The target is a DUF4143 domain-containing protein from the TACK group of archaea, and the sequence used here may be just one domain of it. Its binding site combines a lysine-bearing helix, a strand that mixes acidic and hydrophobic side chains, and the neighbouring loops. All the structures and binding outcomes that follow come from computation, and none was measured.

Target sequence: MGVDIDVKTLINYIGYMKQAFLVYTLEIFSYSQRSRIVNPRKLYVIDVSFSNLFPETLDIGRKIENLVFIELLRRNSPFTDISYYRTKDREEVDFLVRERGYVKDLIEVTYEVQQSHAKKMFKALNELKIKRGTIITWAEEDVIDIKDKCIEVVPLWKWLLKPSARDESIE

Starting binder sequence: SRRERRRRRRLFRRVLRIIERTPLTDEEVIELLEMVEEMDNADAAEAFLNLLEEAQKHGLDVIEVARRA

Folding the sequences together gives this model.
Amino acid sequence: MGVDIDVKTLINYIGYMKQAFLVYTLEIFSYSQRSRIVNPRKLYVIDVSFSNLFPETLDIGRKIENLVFIELLRRNSPFTDISYYRTKDREEVDFLVRERGYVKDLIEVTYEVQQSHAKKMFKALNELKIKRGTIITWAEEDVIDIKDKCIEVVPLWKWLLKPSARDESIE
Amino acid sequence: SRRERRRRRRLFRRVLRIIERTPLTDEEVIELLEMVEEMDNADAAEAFLNLLEEAQKHGLDVIEVARRA
């Protein structure tokens, strides 16, 4: 439509901003290179203070998600792959973290947990054949068990303070 | 609203308890969660869960009761 920037123009702007180290893009999880190329990429700013460059990221939920992405980048290693995950019925989970090909964490970010978030996580955990996932929230702390799956609900402040394997390993 | 969100949270905990106490397949769990989620009226969702809890108490087939409700 005439109100949207066409795809070529948008790609050029994103490329320019990546060159200037202002933004990062996050690909879909797929073993298929074709799928990764043709599917939408999620855009994050390197510093949340730059969020005014992208007004659509001003709501609190999007800010929390972006802060989590920045922290995942800080924890990143050469063996770590970060992507978003899409279920078979096309629901998206914010972050899939894999290390050396093994799923390390599946993370959904929300201001407040609702049944729909837990259902989505349960579906994704089943599809990925893993037992544990994380929902990062503004302030809630809980554990949601559905059959053999365990979803840890962690407030942002607590998640940010958790030691990671990288922090304990200098290698 | 805050009151509505709290009520929905309590309803969610009730459905989780039903799932814990009923041998359901993964697909049946998803089906049940979708049924509850699609009930925009919290009163309807509560009546539905009352029915399922009663069915469970009496050893009836909970997912079959859910499908017929």

The binder is a 69-residue helical minibinder, so any residue numbered higher belongs to the target. Its first helix lies against the target's Glu112, Glu140 and the strand from Asp142 to Ile146, while its second follows the target helix from Gln115 to Asn126. Each trial makes swaps in the binder and is compared with the working design, the best so far.

What happens with lysine in place of Arg9, isoleucine in place of Thr25 and arginine in place of Glu34? Arg9, on the first helix, forms salt bridges with Glu112 and Glu140; loop residue Thr25 grazes Lys147; and Glu34, on the second helix, rests against Lys119 and pairs with Lys123, though close to the like-charged Asp89. Computed binding goes down sharply, and the binder cannot be placed reliably. A positive charge facing two target lysines is a plausible cause, but the swaps are not separated.

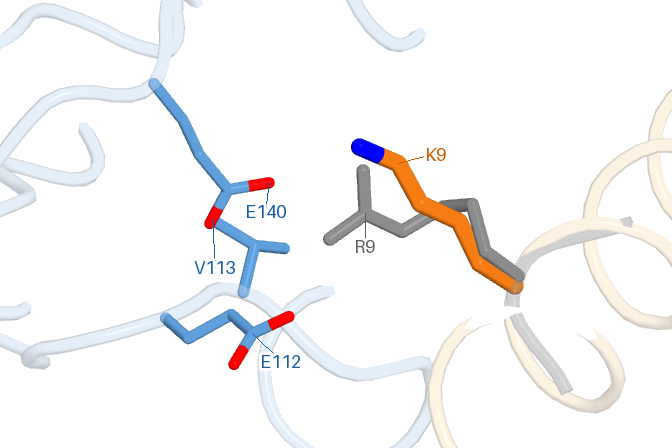
Lysine in place of Arg9, laid onto the earlier pose near Glu112, Val113 and Glu140, with the old side chain gray, the new one orange and target residues blue. Throughout, dashed lines are the polar contacts of just the one model drawn; only those that persist from model to model count as bonds in the text.

How does the binder fare with lysine in place of Arg5, tyrosine in place of Phe12 and glutamine in place of Leu33? Arg5 pairs with Glu112, Phe12 nestles among Gln115, Ala118 and Ile144, and Leu33 contacts Gln115 and Lys119, with a backbone hydrogen bond to Gln115. The set is predicted to be strongly deleterious. No dependable pose emerges, perhaps because two hydrophobic contacts acquire polar groups that are costly to bury.

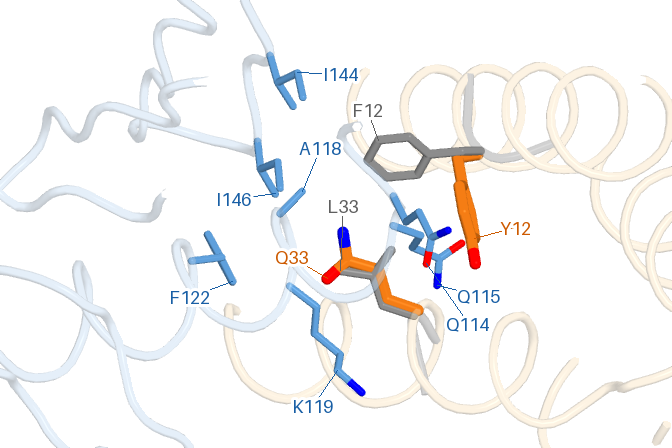
Tyrosine in place of Phe12 and glutamine in place of Leu33, laid onto the earlier pose near Gln115, Ala118, Lys119 and Ile144.

What about phenylalanine in place of Ile19, a first-helix residue that only brushes Ile146 and Lys147? This is predicted to destabilize the complex. The ring settles against Ile146, and binder Asp26 no longer sits near the like-charged Asp148. Both changes look helpful, so the contacts do not explain the loss.

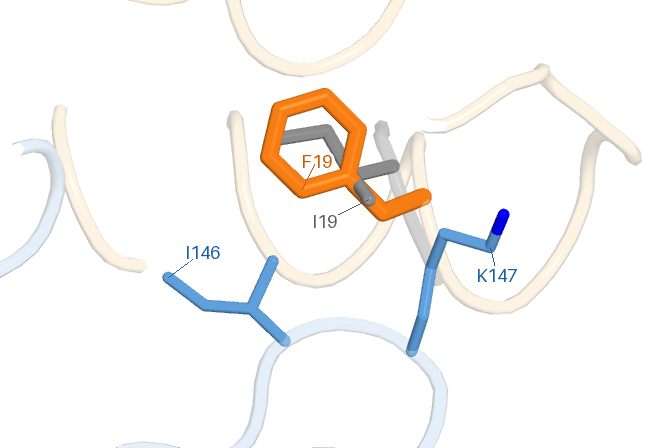
Phenylalanine in place of Ile19, beside Ile146 and Lys147.

What does leucine in place of Glu34, the partner of Lys119 and Lys123, do alone? Computed binding goes down. The binder adopts a different pose, with Leu34 against the target's Leu67, suggesting that the acid helps hold it at the original site.

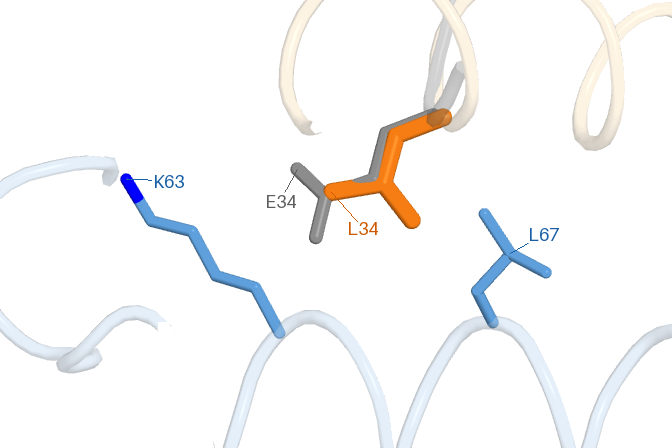
Leucine in place of Glu34 near the target's Lys63 and Leu67, with the old binder laid onto the new pose.

What follows from asparagine in place of Arg5, tryptophan in place of Arg13 and tyrosine in place of Glu34? The old residues pair with Glu112, Asp142 and Lys123, respectively. The complex is predicted to be greatly destabilized, and its arrangement becomes uncertain. Neutral side chains cannot form those salt bridges, which probably matters.

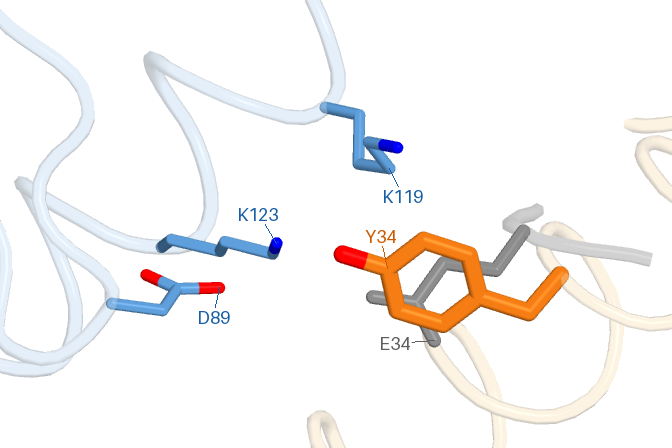
Tyrosine in place of Glu34, laid onto the earlier pose near Asp89, Lys119 and Lys123.

Suppose the binder has glutamate in place of Asp26, arginine in place of Glu34 and leucine in place of Ile63? Asp26, on the second helix, touches Phe122 and Asn126 and pairs with Lys147; Glu34 pairs with Lys123; and binder Ile63, on the fourth helix, has no lasting target contact. Computed binding falls steeply, with no trustworthy pose. The charge reversal at 34 is again a suspect, although the longer acid at 26 may contribute.

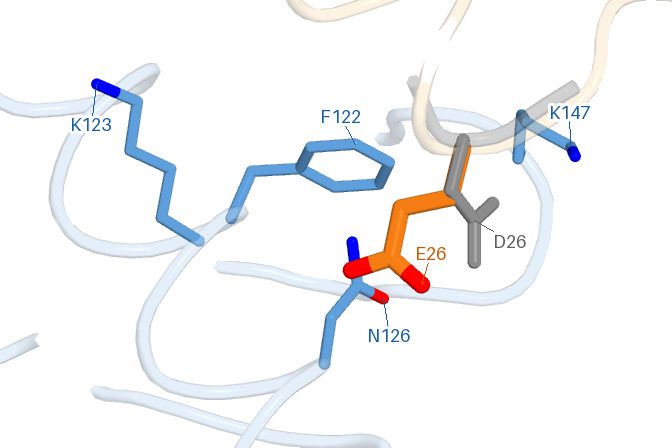
Glutamate in place of Asp26, laid onto the earlier pose near Phe122, Asn126 and Lys147.

What is the effect of lysine in place of Arg9, aspartate in place of Glu34 and aspartate in place of Asn41? Arg9 pairs with Glu112 and Glu140, Glu34 pairs with Lys123, and loop residue Asn41 makes no steady target contact. The set is predicted to stabilize the complex, and all three swaps enter the working design. Lys9 keeps both salt bridges, leans on Glu112 and adds a hydrogen bond to the Val113 backbone. Asp34 pairs with Lys119 and avoids Asp89. Better placement of the same charges may explain the gain, though no single swap can be credited.

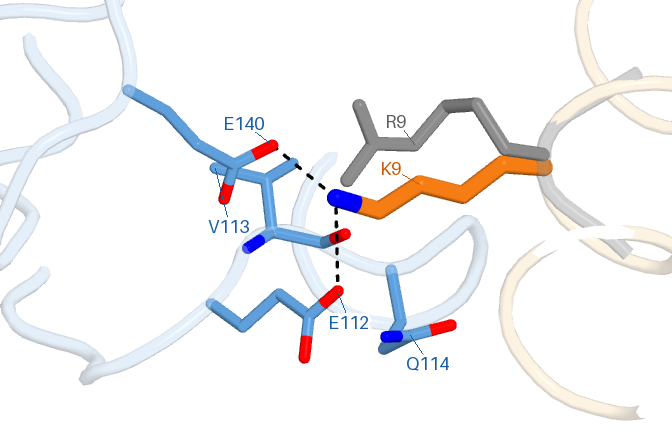
Lysine in place of Arg9, among Glu112, Val113 and Glu140.

What comes of leucine in place of Lys9, serine in place of Asp26 and leucine in place of Asp34? The old residues pair with Glu112 and Glu140, with Lys147, and with Lys119, respectively. This is predicted to be highly deleterious. The binder has no well-defined position, likely because charge pairing disappears across the site.

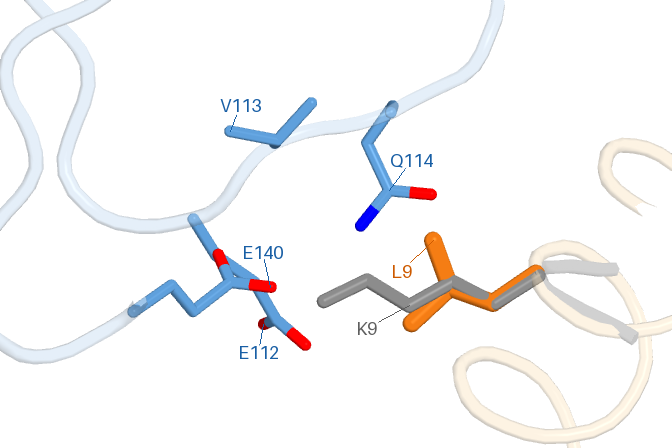
Leucine in place of Lys9, laid onto the earlier pose near Glu112, Val113 and Glu140.

How about isoleucine in place of Lys9, lysine in place of Arg13 and lysine in place of Glu37? Lys9 binds the two target glutamates, Arg13 pairs with Asp142, and Glu37, on the second helix, pairs with Lys119. Computed binding drops a long way, leaving the pose unresolved. Ile9 offers the acids no charge, and Lys37 would be expected to repel Lys119.

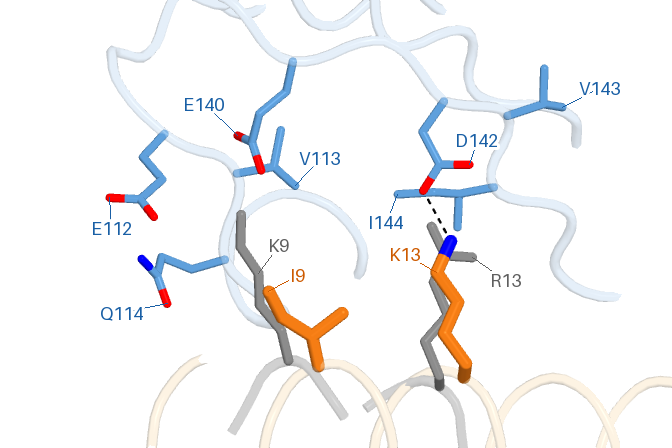
Isoleucine in place of Lys9 and lysine in place of Arg13, near Glu112, Glu140 and Asp142.

What results from glutamate in place of Arg13, glutamate in place of Asp26 and isoleucine in place of Val36? Arg13 pairs with Asp142, Asp26 contacts Phe122, Asn126 and Lys147, and Val36, on the second helix, skims Gln115. The swaps are predicted to destabilize the complex. Glu13 loses steady contact, Ile36 still only skims Gln115, and binder Leu16 leaves Ile144. Glu26 touches Asn126 and Lys147 but gives up the salt bridge and Phe122, hinting that the shorter acid fits better.

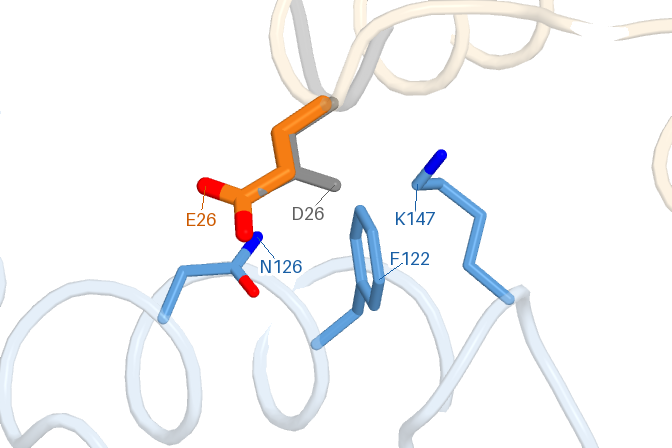
Glutamate in place of Asp26, beside Phe122, Asn126 and Lys147.

What happens with glutamate in place of Asp26, histidine in place of Leu33 and aspartate in place of Glu37? Asp26 pairs with Lys147, Leu33 lies against Gln115 and Lys119, and Glu37 pairs with Lys119. A large destabilization is predicted, with no reliable placement. Both acids keep their charge, so altered reach or the more polar residue at 33 may be responsible.

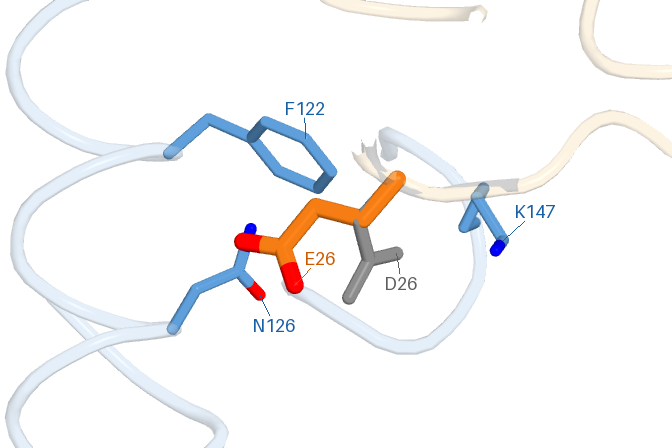
Glutamate in place of Asp26, laid onto the earlier pose near Phe122, Asn126 and Lys147.

How does computed binding respond to threonine in place of Phe12, asparagine in place of Arg13 and tryptophan in place of Glu37? Phe12 covers Gln115, Ala118 and Ile144, while the other two pair with Asp142 and Lys119, respectively. It goes far down, and the pose is uncertain. Threonine probably cannot fill the ring's space, and neither salt bridge can form.

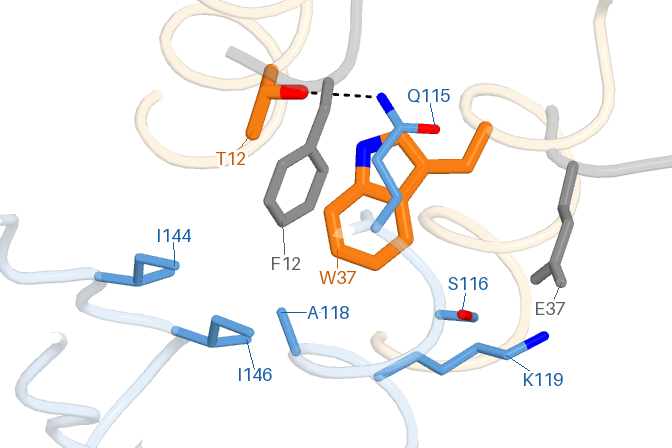
Tryptophan in place of Glu37 and threonine in place of Phe12, near Gln115, Ala118, Lys119 and Ile144.

What does phenylalanine in place of Leu33, which lies against Gln115 and Lys119, do by itself? It is predicted to be beneficial and joins the working design. Phe33 keeps those contacts and the backbone hydrogen bond while also reaching Ile146, and binder Asp26 is no longer close to Asp148. The larger hydrophobic side chain likely fills the space between the target's helix and strand more fully.

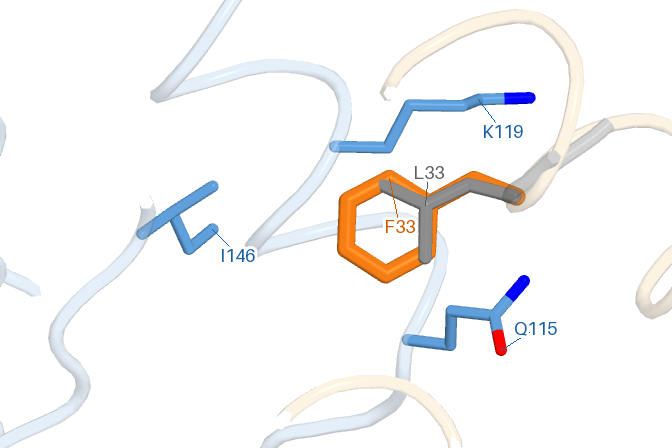
Phenylalanine in place of Leu33, among Gln115, Lys119 and Ile146.

What about arginine in place of Lys9, serine in place of Val36 and phenylalanine in place of Glu37? Lys9 holds Glu112, Glu140 and the Val113 backbone, Val36 grazes Gln115, and Glu37 touches Ser116 and pairs with Lys119. Computed binding goes down heavily. Arg9 retains only Glu140 and Phe37 only Ser116. Ser36 gains a hydrogen bond to Gln115, apparently too little to offset the lost charge pairs.

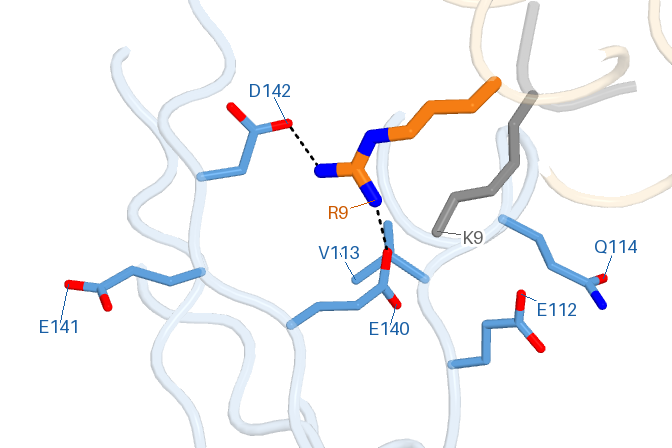
Arginine in place of Lys9, near Glu112, Val113 and Glu140.

What follows from serine in place of Thr25, leucine in place of Phe33 and arginine in place of Asp40? Thr25 brushes Lys147, Phe33 contacts Gln115, Lys119 and Ile146, and loop residue Asp40 has no steady target partner. The set is predicted to be deleterious. Little changes at 25 or 40, but Leu33 misses Ile146 and binder Lys9 loses its bond to Val113. This fits the ring's computed advantage when tested alone.

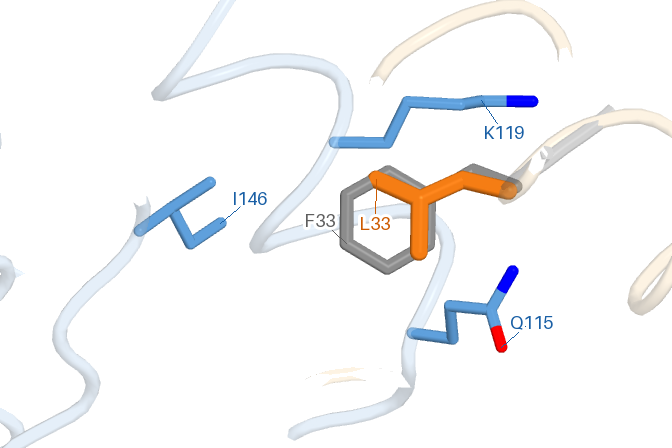
Leucine in place of Phe33, beside Gln115, Lys119 and Ile146.

Suppose the swaps are leucine in place of Val15, valine in place of Leu16 and glycine in place of Asp26? On the first helix, Val15 grazes Gln115 and Leu16 rests on Ile144 and Ile146; Asp26 contacts Phe122, Asn126 and Lys147. These are predicted to destabilize the complex severely. Leu15 still grazes Gln115, Val16 only skims Asp145 and Ile146, and Gly26 hardly reaches Phe122. Binder residues 19, 20 and 22 gain hydrogen bonds to Lys147, while Leu24 loses its own and Glu37 leaves Ser116. The new bonds seemingly cannot replace the lost packing and salt bridge.

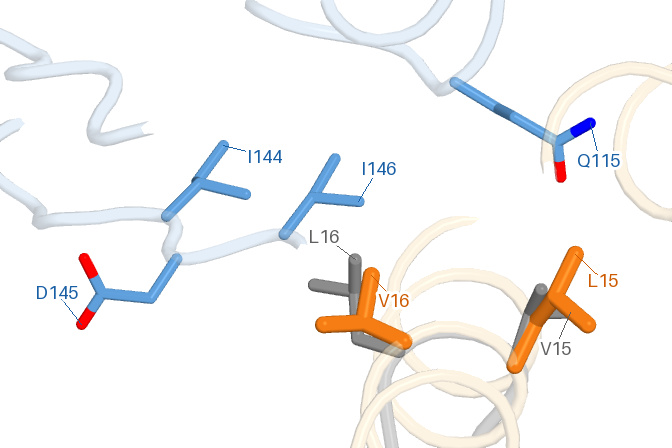
Valine in place of Leu16 and leucine in place of Val15, near Gln115, Ile144 and Ile146.

What is the effect of glutamine in place of Glu20, a first-helix residue without steady target contact? The swap is predicted to be neutral and is not kept. Gln20 also stays clear of the target, which probably explains why the charge matters little.

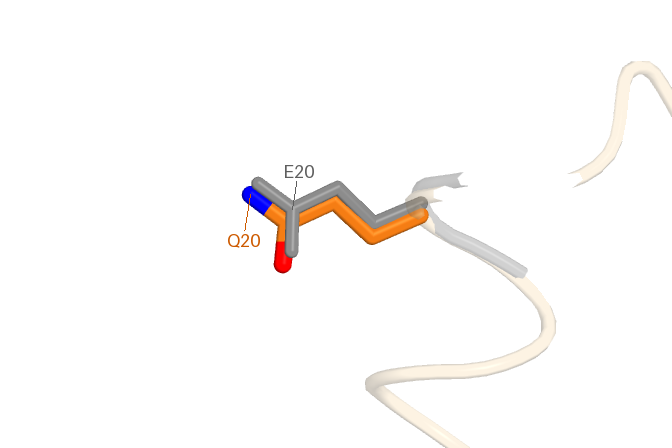
Glutamine in place of Glu20, with no target residue close enough to draw.

How does the binder fare with arginine in place of Lys9, leucine in place of Phe33 and glutamate in place of Asp34? Lys9 engages both glutamates and Val113, Phe33 reaches Ile146, and Asp34 pairs with Lys119. Computed binding goes down substantially. Arg9 keeps only Glu140, Leu33 loses Ile146, and Glu34 shifts its salt bridge to Lys123. Only Asp41 now differs from the start, so it seems unable to sustain the earlier gains alone.

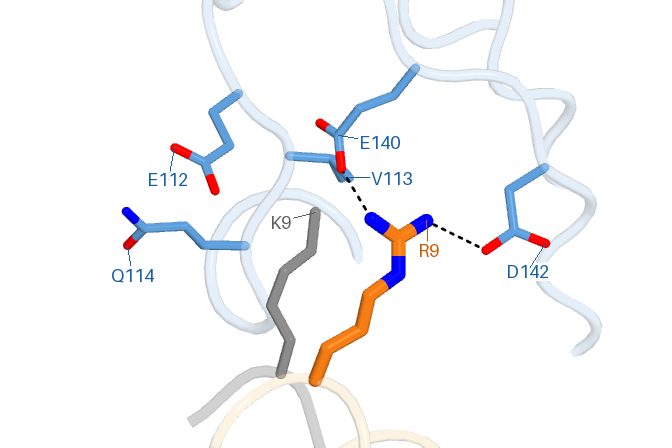
Arginine in place of Lys9, near Glu112, Val113, Glu140 and Asp142.

What comes of histidine in place of Arg13, glutamine in place of Glu20 and aspartate in place of Glu54? In the working design, neither Arg13, Glu20 nor third-helix Glu54 touches the target steadily. The combination is predicted to stabilize the complex and is carried forward. His13 lightly touches Asp142, Gln20 brushes Asp145, and Asp54 makes no steady contact. Such faint contacts do not explain the gain, and Gln20 alone was predicted to be neutral.

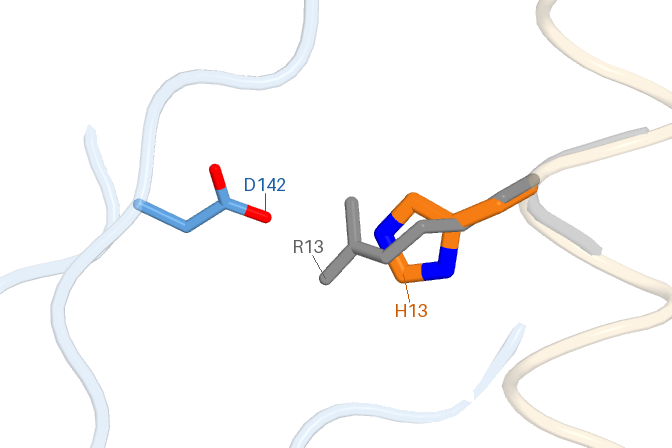
Histidine in place of Arg13, beside Asp142.

This design is the overall best, carrying Lys9, His13, Gln20, Phe33, Asp34, Asp41 and Asp54. Its interface is modelled with confidence, and its computed binding is far better than that of the start.

Final binder sequence: SRRERRRRKRLFHRVLRIIQRTPLTDEEVIELFDMVEEMDDADAAEAFLNLLEDAQKHGLDVIEVARRA

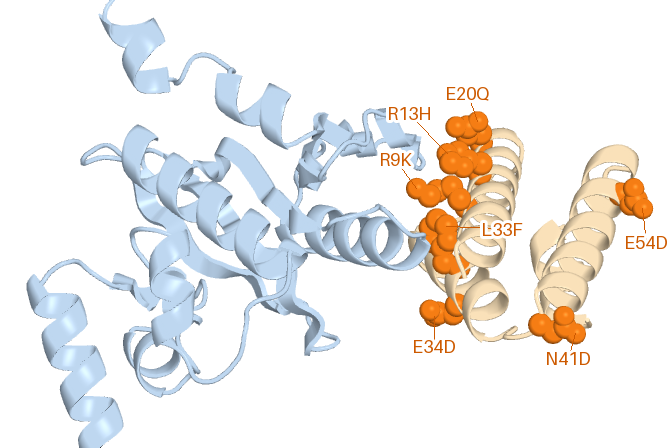
The whole final complex, with the target pale blue, the binder pale orange and side chains that differ from the start as orange spheres.

Against this target, the predictions favor a hydrophobic centre flanked by matched charges. In the centre, binder Phe12 and Leu16 cover Ala118, Ile144 and Ile146, while Val29 and Ile30 meet Phe122. Position 33 does best with phenylalanine, which spans Gln115, Lys119 and Ile146. The acidic loop residues Glu112 and Glu140 call for positive side chains, namely Arg5 and a lysine at 9 that also reaches the Val113 backbone. The target's lysines call for acids: aspartate at 26 for Lys147, and aspartate at 34 with glutamate at 37 for Lys119. A backbone hydrogen bond from Leu24 also holds Lys147, whereas the salt bridge from position 13 appears dispensable.

The predictions disfavor removing or reversing the charges at 9, 26, 34 and 37, lengthening Asp26, enlarging Ile19 to phenylalanine, and putting smaller or more polar residues at 12, 16 or 33. Most of these warnings come from grouped swaps, so the predicted preferences at 19, 33 and 34, each tested alone, are the best supported.